# A minibinder for a SpoVT-AbrB domain-containing protein

The target is a SpoVT-AbrB domain-containing protein from Candidatus Diapherotrites.

Target sequence, possibly one domain of the protein: MDSTNLKIDSKGRIMLPKSFRESLGIKTGENLCLELDKTNERLLLFPIEKTGRKLLITLKDVSGSLSKVARILADNHVDLIYTESRSVKRKKEAVWIVVADFSNADLNKIKKDLKKDKDIIKVSFEKMN

Starting binder: MIEIKIKLVDEYINKEGERVFEFDVEVKYGDKILKYQAVLTFKDGEFVRLALLVVERFKESRVVLAELYEKLEELIEEISKELQ

Here is the predicted structure of the unmutated complex.
């Protein structure tokens, strides 16, 4: 894993190293998603294309649910960037947050495929702007 | 055939008192090695959170994800038993 130290200036700005930008294919003018992970005290930076979105899935917290959802997303040509599953109601419900590139996917078909499963409670999309 | 290797790289207690396990994950799929980072979080011996970061985005990366999640769920159960 490559690492470097960055300084934040008086306006709260940092400069992404050229080598990191080239490795991720980040170009001038492209949008990035910045996610604050307060629990682990870190910032997550994602190179997001125009079609990048956050998918939120509320599901029953049962064995195999994550694999089942992963299969549905893969079948719908979704390119995952970052996912997080978190228990919301102890041993009853979980939320799966999916940050992904949906440019090769039909969002309505994804919703339909997910809602066919009785273990899926809620499905919603958010834009990454 | 898909071969999954999971290596523990860090273990600590976070500020909320949760036990955190960080893993480097390698998946061999044909001639490709796909890389992920996985973080599992437990509180009071119970699983709370799974985070998965895709290190490199290849179209092959999505093909292996269901099997990877099956393996991660097995790992969650294994760690849960050890924390009991």
């Amino acid at each position: 894993m490559d690492s470097t130290n960055l300084k934040i200036d008086s306006k709260g700005r940092i400069m992404l190293p050229k080598s990191f930008r080239e490795s991720l294919g980040i170009k001038t003018g492209e949008n990035l998603c910045l996610e604050l992970d307060k629990t682990n005290e870190r910032l997550l930076l994602f190179p997001i294309e125009k079609t990048g979105r956050k998918l939120l899935i509320t599901l029953k917290d049962v064995s195999g649910s994550l694999s089942k959802v992963a299969r549905i997303l893969a079948d719908n040509h979704v390119d995952l960037i970052y996912t997080e599953s978190r228990s919301v109601k102890r041993k009853k419900e979980a939320v799966w947050i999916v940050v992904a590139d949906f440019s090769n996917a039909d969002l309505n078909k994804i919703k339909k495929d997910l809602k066919k499963d009785k273990d899926i409670i809620k499905v919603s999309f958010e834009k990454m702007n | 055939m898909i071969e999954i290797k999971i290596k523990l790289v860090d273990e600590y207690i976070n500020k909320e008192g949760e036990r955190v396990f960080e893993f480097d994950v390698e998946v061999k799929y044909g001639d490709k090695i796909l890389k992920y980072q996985a973080v599992l979080t437990f509180k009071d011996g119970e699983f709370v959170r799974l985070a998965l970061l895709v290190v490199e985005r290849f179209k092959e990366s999505r093909v292996v994800l269901a099997e990877l999640y099956e393996k991660l769920e097995e790992l969650i159960e294994e760690i849960s038993k050890e924390l009991q």

All structures and binding outcomes described here are computed predictions, not measurements.

## The binder's sheet and the loop around target D79

The first mutant changes Q to L at position 37, in the binder's third strand, where the glutamine has no steady contact with the target. It ranks lower than the starting binder, which remains the working design. L37 reaches target M1, while binder R49 loses its hydrogen bond to target Y82 and binder V54 its packing against target L80. Those central contacts may be worth more than a touch on the target's terminus.

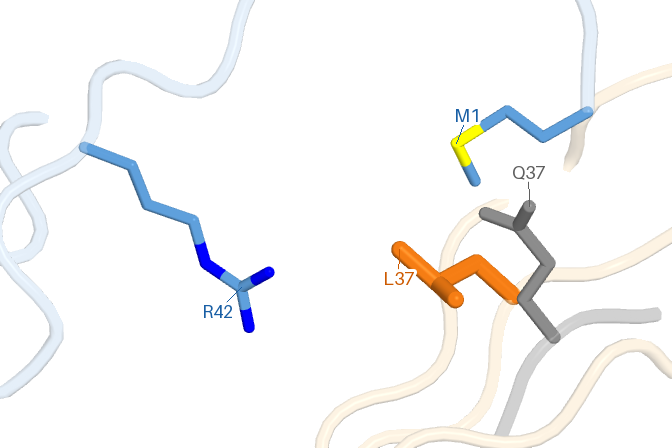
Q to L at position 37 with target M1 and R42; in close-ups the old side chain is gray, the new one orange and the target's residues blue. Each close-up shows one of several predicted models, with close polar atoms joined by dashes; the text counts only contacts that most of the models share.

The next mutant combines Y to W at position 12, in the first strand, with R to Y at position 62, in the helix. Y12 only grazes target N40, while R62 lies against target A74 and H77 and forms a salt bridge with D79. The pair comes out ahead in the prediction and becomes the working design. W12 packs against N40. Y62 gives up the salt bridge but rests on H77, V78 and D79, and the backbones of binder residues 60 to 62 hydrogen-bond to D79. Broad aromatic rings may fit these surfaces more closely, although neither mutation can be credited separately.

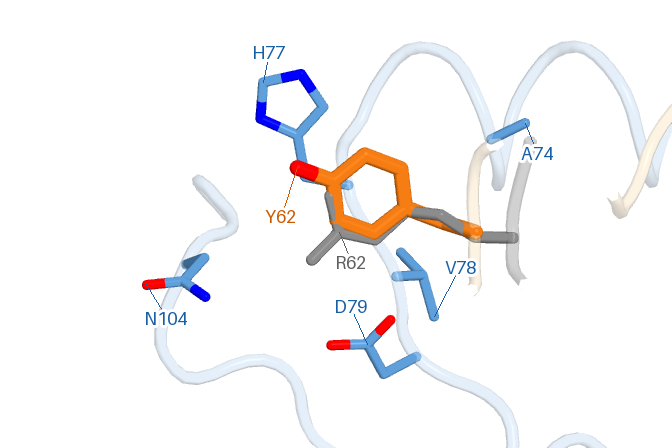
R to Y at position 62 with target A74, H77, V78, D79 and N104.

## The paired strands and the helix beside them

The binder's fourth strand runs along a target strand, joining the two sheets. There, L to Y at position 50 replaces a residue whose backbone hydrogen-bonds to that of target S85. The mutation is computed to be unfavorable and is dropped. Y50 keeps the pairing, contacts target L66, T83, E84, S85 and W96, and hydrogen-bonds to T83 and W96. However, the binder's salt bridges from E46 to target K91 and from R49 to target D37 disappear. The ring probably crowds the junction, so that local gains cost contacts elsewhere.

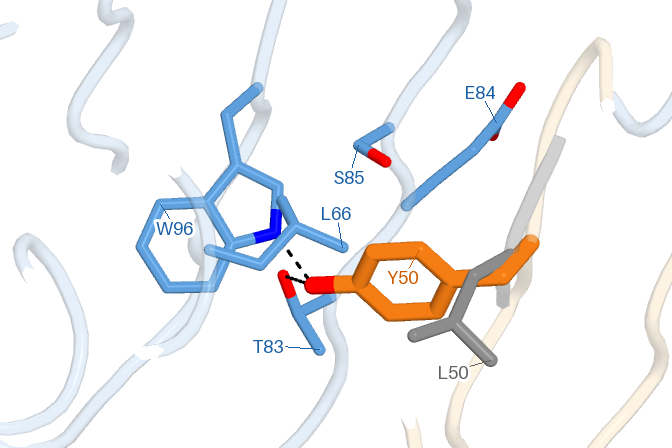
L to Y at position 50 with target L66, T83, E84, S85 and W96.

In the binder's helix, Y to I at position 69 removes a ring that touches target L66, A70 and W96 and hydrogen-bonds to T83. This is predicted to be tolerated, but brings no gain, and Y69 stays. I69 still meets L66 and A70, and binder L52 now packs against target L80 and T83. Nonpolar contact seems to matter more here than the hydroxyl.

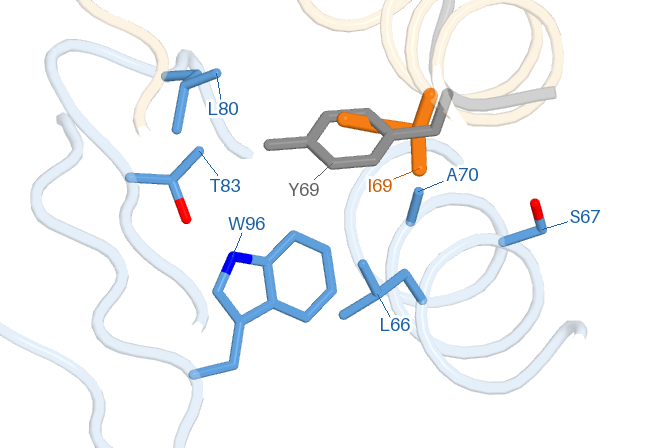
Y to I at position 69 with target L66, S67, A70, L80, T83 and W96.

## The rim near target T39 and N40

Another mutant pairs E to F at position 18, in the second strand, with E to I at position 60, in the loop before the helix. E18 barely reaches target T39, and the backbone of E60 hydrogen-bonds to target D79. The mutant comes out behind in the prediction and is set aside. Neither new residue finds a steady partner, and binder residues 60 and 61 both lose their bonds to D79. Exposing hydrophobic groups without burying them may be the cost, but the two effects cannot be separated.

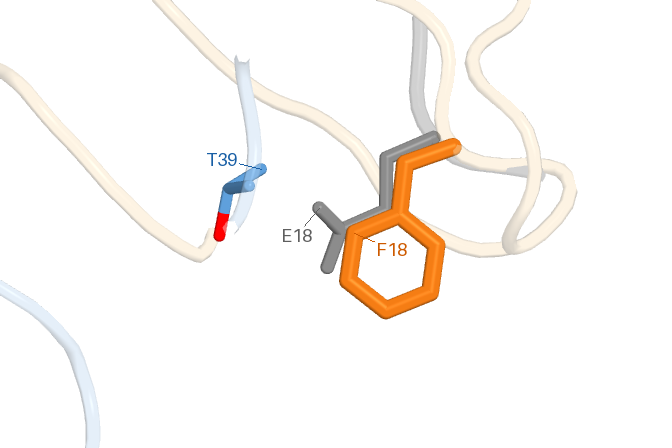
E to F at position 18 with target T39.

E to D at position 22 shortens a second-strand side chain that has no stable target contact. The ranking is essentially unchanged, and the working design keeps E22. D22 also lacks a partner, as might be expected of a conservative swap away from the contact surface.

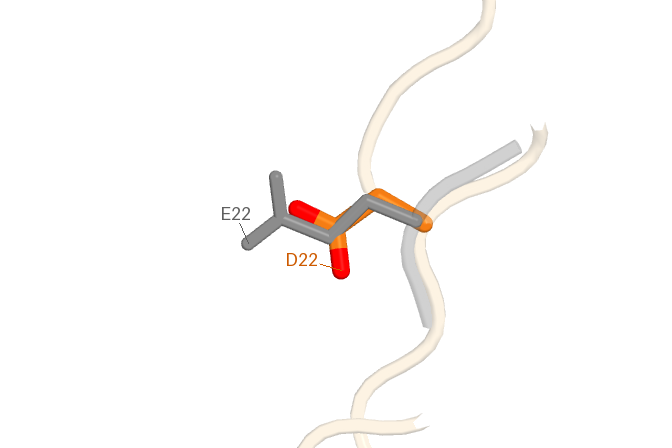
E to D at position 22, with no target residue near enough to be drawn.

V to T at position 39 adds a hydroxyl to a third-strand residue that only brushes target N40 and R42. The mutant ranks level with the working design and is not adopted. Binder T39 still just skims N40. Threonine is about the size of valine and is probably too short to engage this polar patch.

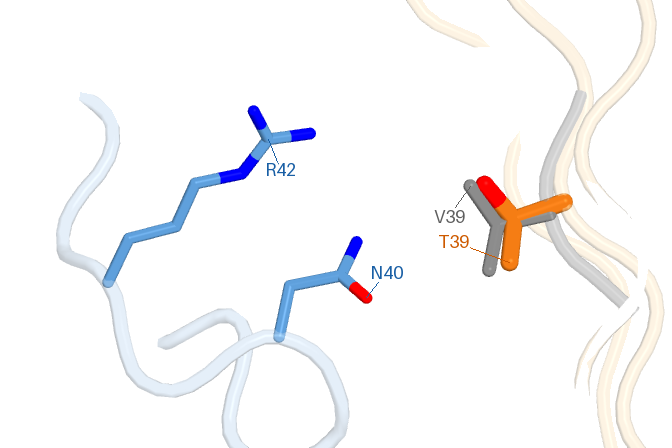
V to T at position 39 with target N40 and R42.

In the first strand, N to S at position 14 trims a side chain that rests on target T39. The change is computed to be neutral, and N14 is retained. S14 makes no steady contact, which suggests that the asparagine's packing contributes little.

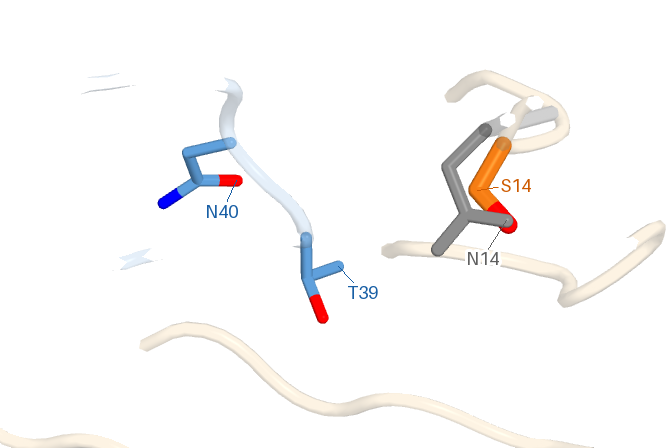
N to S at position 14 with target T39 and N40.

## The helical face and the charged rim

The next mutant carries L to S at position 50, R to Q at position 57, Y to F at position 62 and E to G at position 73. L50 pairs with target S85, loop residue R57 grazes target D79 and L80, and Y62 lies on target H77, V78 and D79. E73, in the binder's helix, touches target G64, L66 and S67, hydrogen-bonding to the backbone of the latter two and to the serine's side chain. The combination is predicted to be severely damaging and is discarded.

S50 adds hydrogen bonds to S85, Q57 has no steady partner, and F62 shifts toward target L73, A74 and L80. G73 loses the glutamate's whole network, and binder R49 loses its salt bridges to target D37 and E84. An acidic group suits the exposed backbone amides at the start of a helix, as at target L66 and S67, so removing E73 is a plausible cause, though not an isolated one.

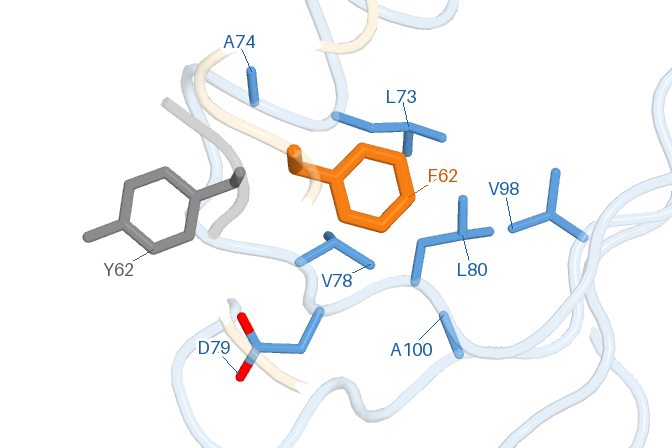
Y to F at position 62 with target L73, A74, V78, D79, L80, V98 and A100.

V to E at position 39 returns to the valine at the fringe of target N40 and R42. This mutant ranks higher and becomes the working design. E39 forms a salt bridge with R42, despite lying near the like-charged target D37, and binder W12, N14 and K15 gain contacts with target N40 and T39. Since threonine made no difference, glutamate's reach and charge are the likely reason.

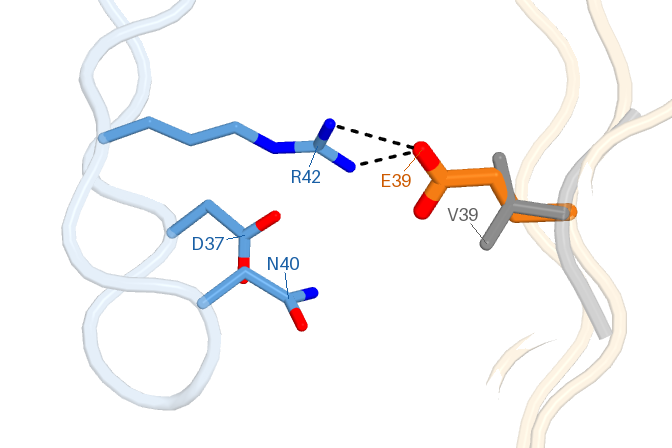
V to E at position 39 with target D37, N40 and R42.

## The strand junction and the neighboring helices

A further mutant combines E to D at position 22, Q to F at position 37, A to S at position 51 and V to Q at position 54. E22 and Q37 have no steady target contacts. In the fourth strand, A51 touches target E84, and V54 both packs against target I81 and pairs with its backbone. The set is predicted to be advantageous, and all four mutations enter the working design.

D22 and F37 remain without steady partners. S51 touches target Y82 as well as E84, and Q54 keeps the I81 contacts while adding a hydrogen bond to the backbone of target L80. Satisfying a backbone group at the sheet's edge may explain the gain. No single mutation is shown to be responsible, though D22 was neutral alone.

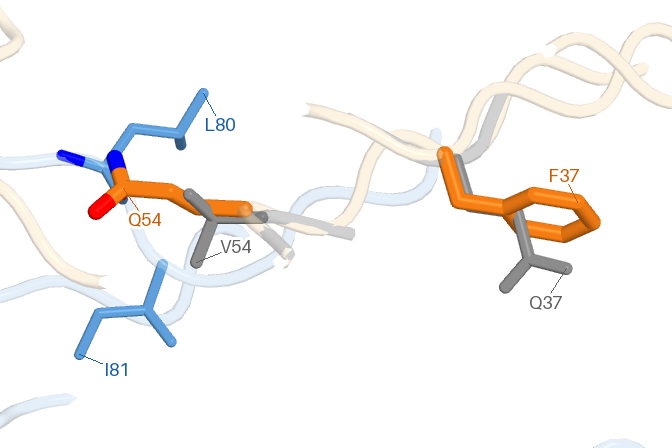
V to Q at position 54 and Q to F at position 37, with target L80 and I81.

The following mutant has E to N at position 46, Y to L at position 62, Y to R at position 69 and E to S at position 77. E46, in the fourth strand, forms salt bridges with target R90 and K91. In the helix, Y62 covers target H77 to D79, Y69 meets target L66, A70, T83 and W96, and E77 hardly touches target S63. The mutant ranks far lower, leaving the working design as it is.

N46 and S77 have no steady partners, and L62 leaves H77 and D79 for L73, A74 and L80. R69 hydrogen-bonds to target S85 but loses A70, T83 and W96. Removing salt bridges and placing a charge in a nonpolar patch could both contribute.

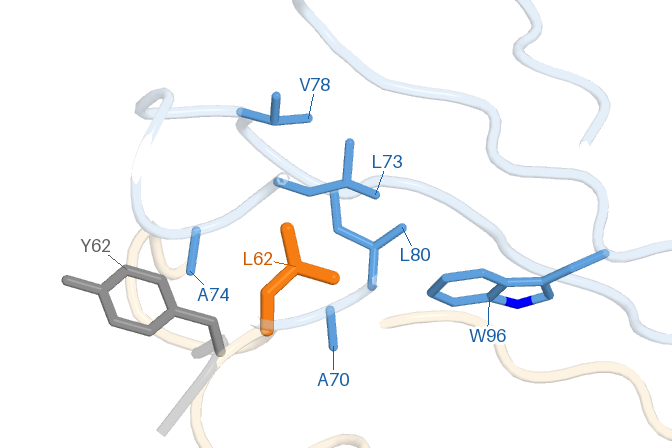
Y to L at position 62, with the old binder laid onto the new pose and target A70, L73, A74, V78, L80 and W96 drawn.

Next, N to Y at position 14 comes with L to F at position 50, Q to L at position 54 and E to N at position 73. N14 hydrogen-bonds to target N40, L50 to the backbone of target S85, Q54 to the backbones of target L80 and I81, and E73 to target L66 and S67. Together these are computed to be strongly unfavorable, and none is kept.

Y14 merely packs against N40, L54 loses the bond to L80, and N73 retains only a hydrogen bond to S67. F50 presses against target L66, T83 and W96, much as tyrosine did. Crowding and lost hydrogen bonds are both likely contributors.

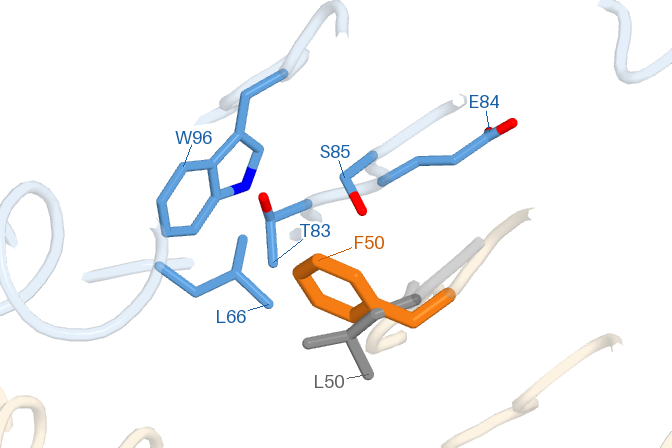
L to F at position 50 with target L66, T83, E84, S85 and W96.

Y to I at position 69 is then repeated on the current working design, where the tyrosine still contacts target L66, A70, T83 and W96. The prediction again shows no clear difference, and Y69 stays. I69 holds on to L66 and A70 while binder L52 gains contact with T83, reinforcing the inference that a smaller hydrophobic residue suffices.

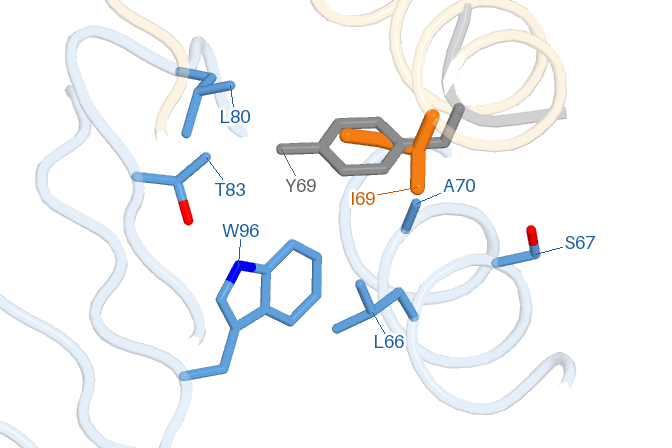
Y to I at position 69 with target L66, S67, A70, L80, T83 and W96.

Another helix mutant joins L to A at position 65 with A to P at position 66. L65 nestles among target A70, L73, A74 and L80, and A66 touches target R71. It comes out far behind in the prediction and is rejected. A65 has no steady contact, while P66 meets A70, R71 and A74. Alanine probably leaves a hydrophobic pocket unfilled, and proline, lacking a backbone NH, may distort the helix. Either could account for the loss.

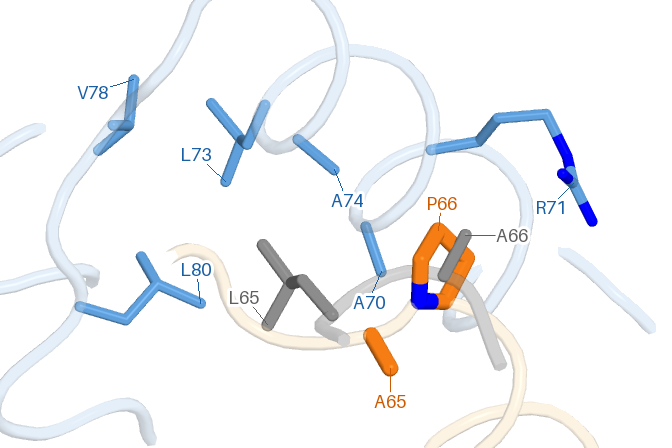
A to P at position 66 and L to A at position 65, with target A70, R71, L73, A74, V78 and L80.

L to Y at position 53 enlarges a fourth-strand residue that sits against target F46 and Y82. The mutation is predicted to be damaging, so L53 remains. Y53 touches the same rings, while binder Q54 and E73 lose their hydrogen bonds to the backbones of target L80 and S67. The extra bulk may shift the binder without adding a partner.

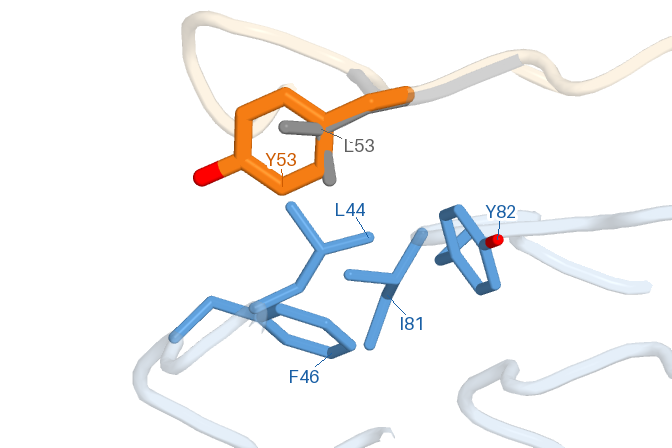
L to Y at position 53 with target L44, F46, I81 and Y82.

## What the target wants from a binder

The best design carries W12, D22, F37, E39, S51, Q54 and Y62. It ranks far higher than the starting binder, and its interface is predicted with confidence.

Final binder: MIEIKIKLVDEWINKEGERVFDFDVEVKYGDKILKYFAELTFKDGEFVRLSLLQVERFKESYVVLAELYEKLEELIEEISKELQ

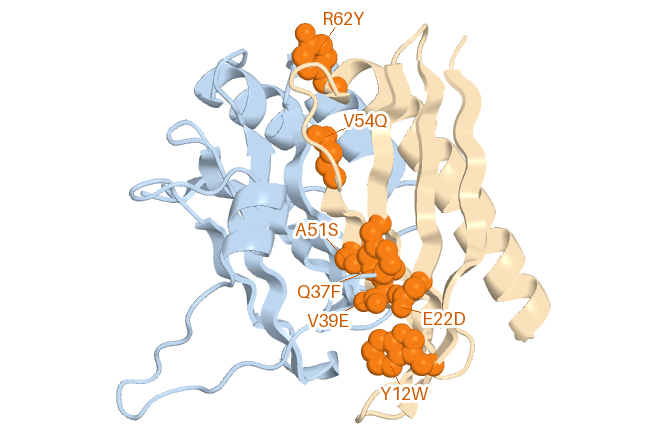
The whole final complex, with the target pale blue, the binder pale orange and the side chains that differ from the start as orange spheres.

The predictions favor a binder strand whose positions 48, 50, 52 and 54 pair with the backbones of target S87, S85, T83 and I81. Along it, they favor leucine at 50 and 53, a small residue at 51, and glutamine at 54 reaching the backbone of target L80.

On the binder's helix, they favor leucine at 65 for the pocket around target L73 and L80, and tyrosine or isoleucine at 69 against target L66 and A70. Tyrosine at 62 lies along target H77 to D79, and glutamate at 73 meets the start of the target's helix. The support for positions 51, 54, 62, 65 and 73 comes only from combined mutations.

At the rim, the favored design matches charges: binder E39 with target R42, binder E46 with target R90 and K91, and binder R49 with target D37 and E84. Binder W12 adds packing against target N40.

The predictions argue against aromatic rings at 50 and 53, even where they add contacts. More tentatively, they disfavor exposed hydrophobic residues at 18 and 60, a shortened side chain at 65 or 73, proline at 66 and a charge at 69.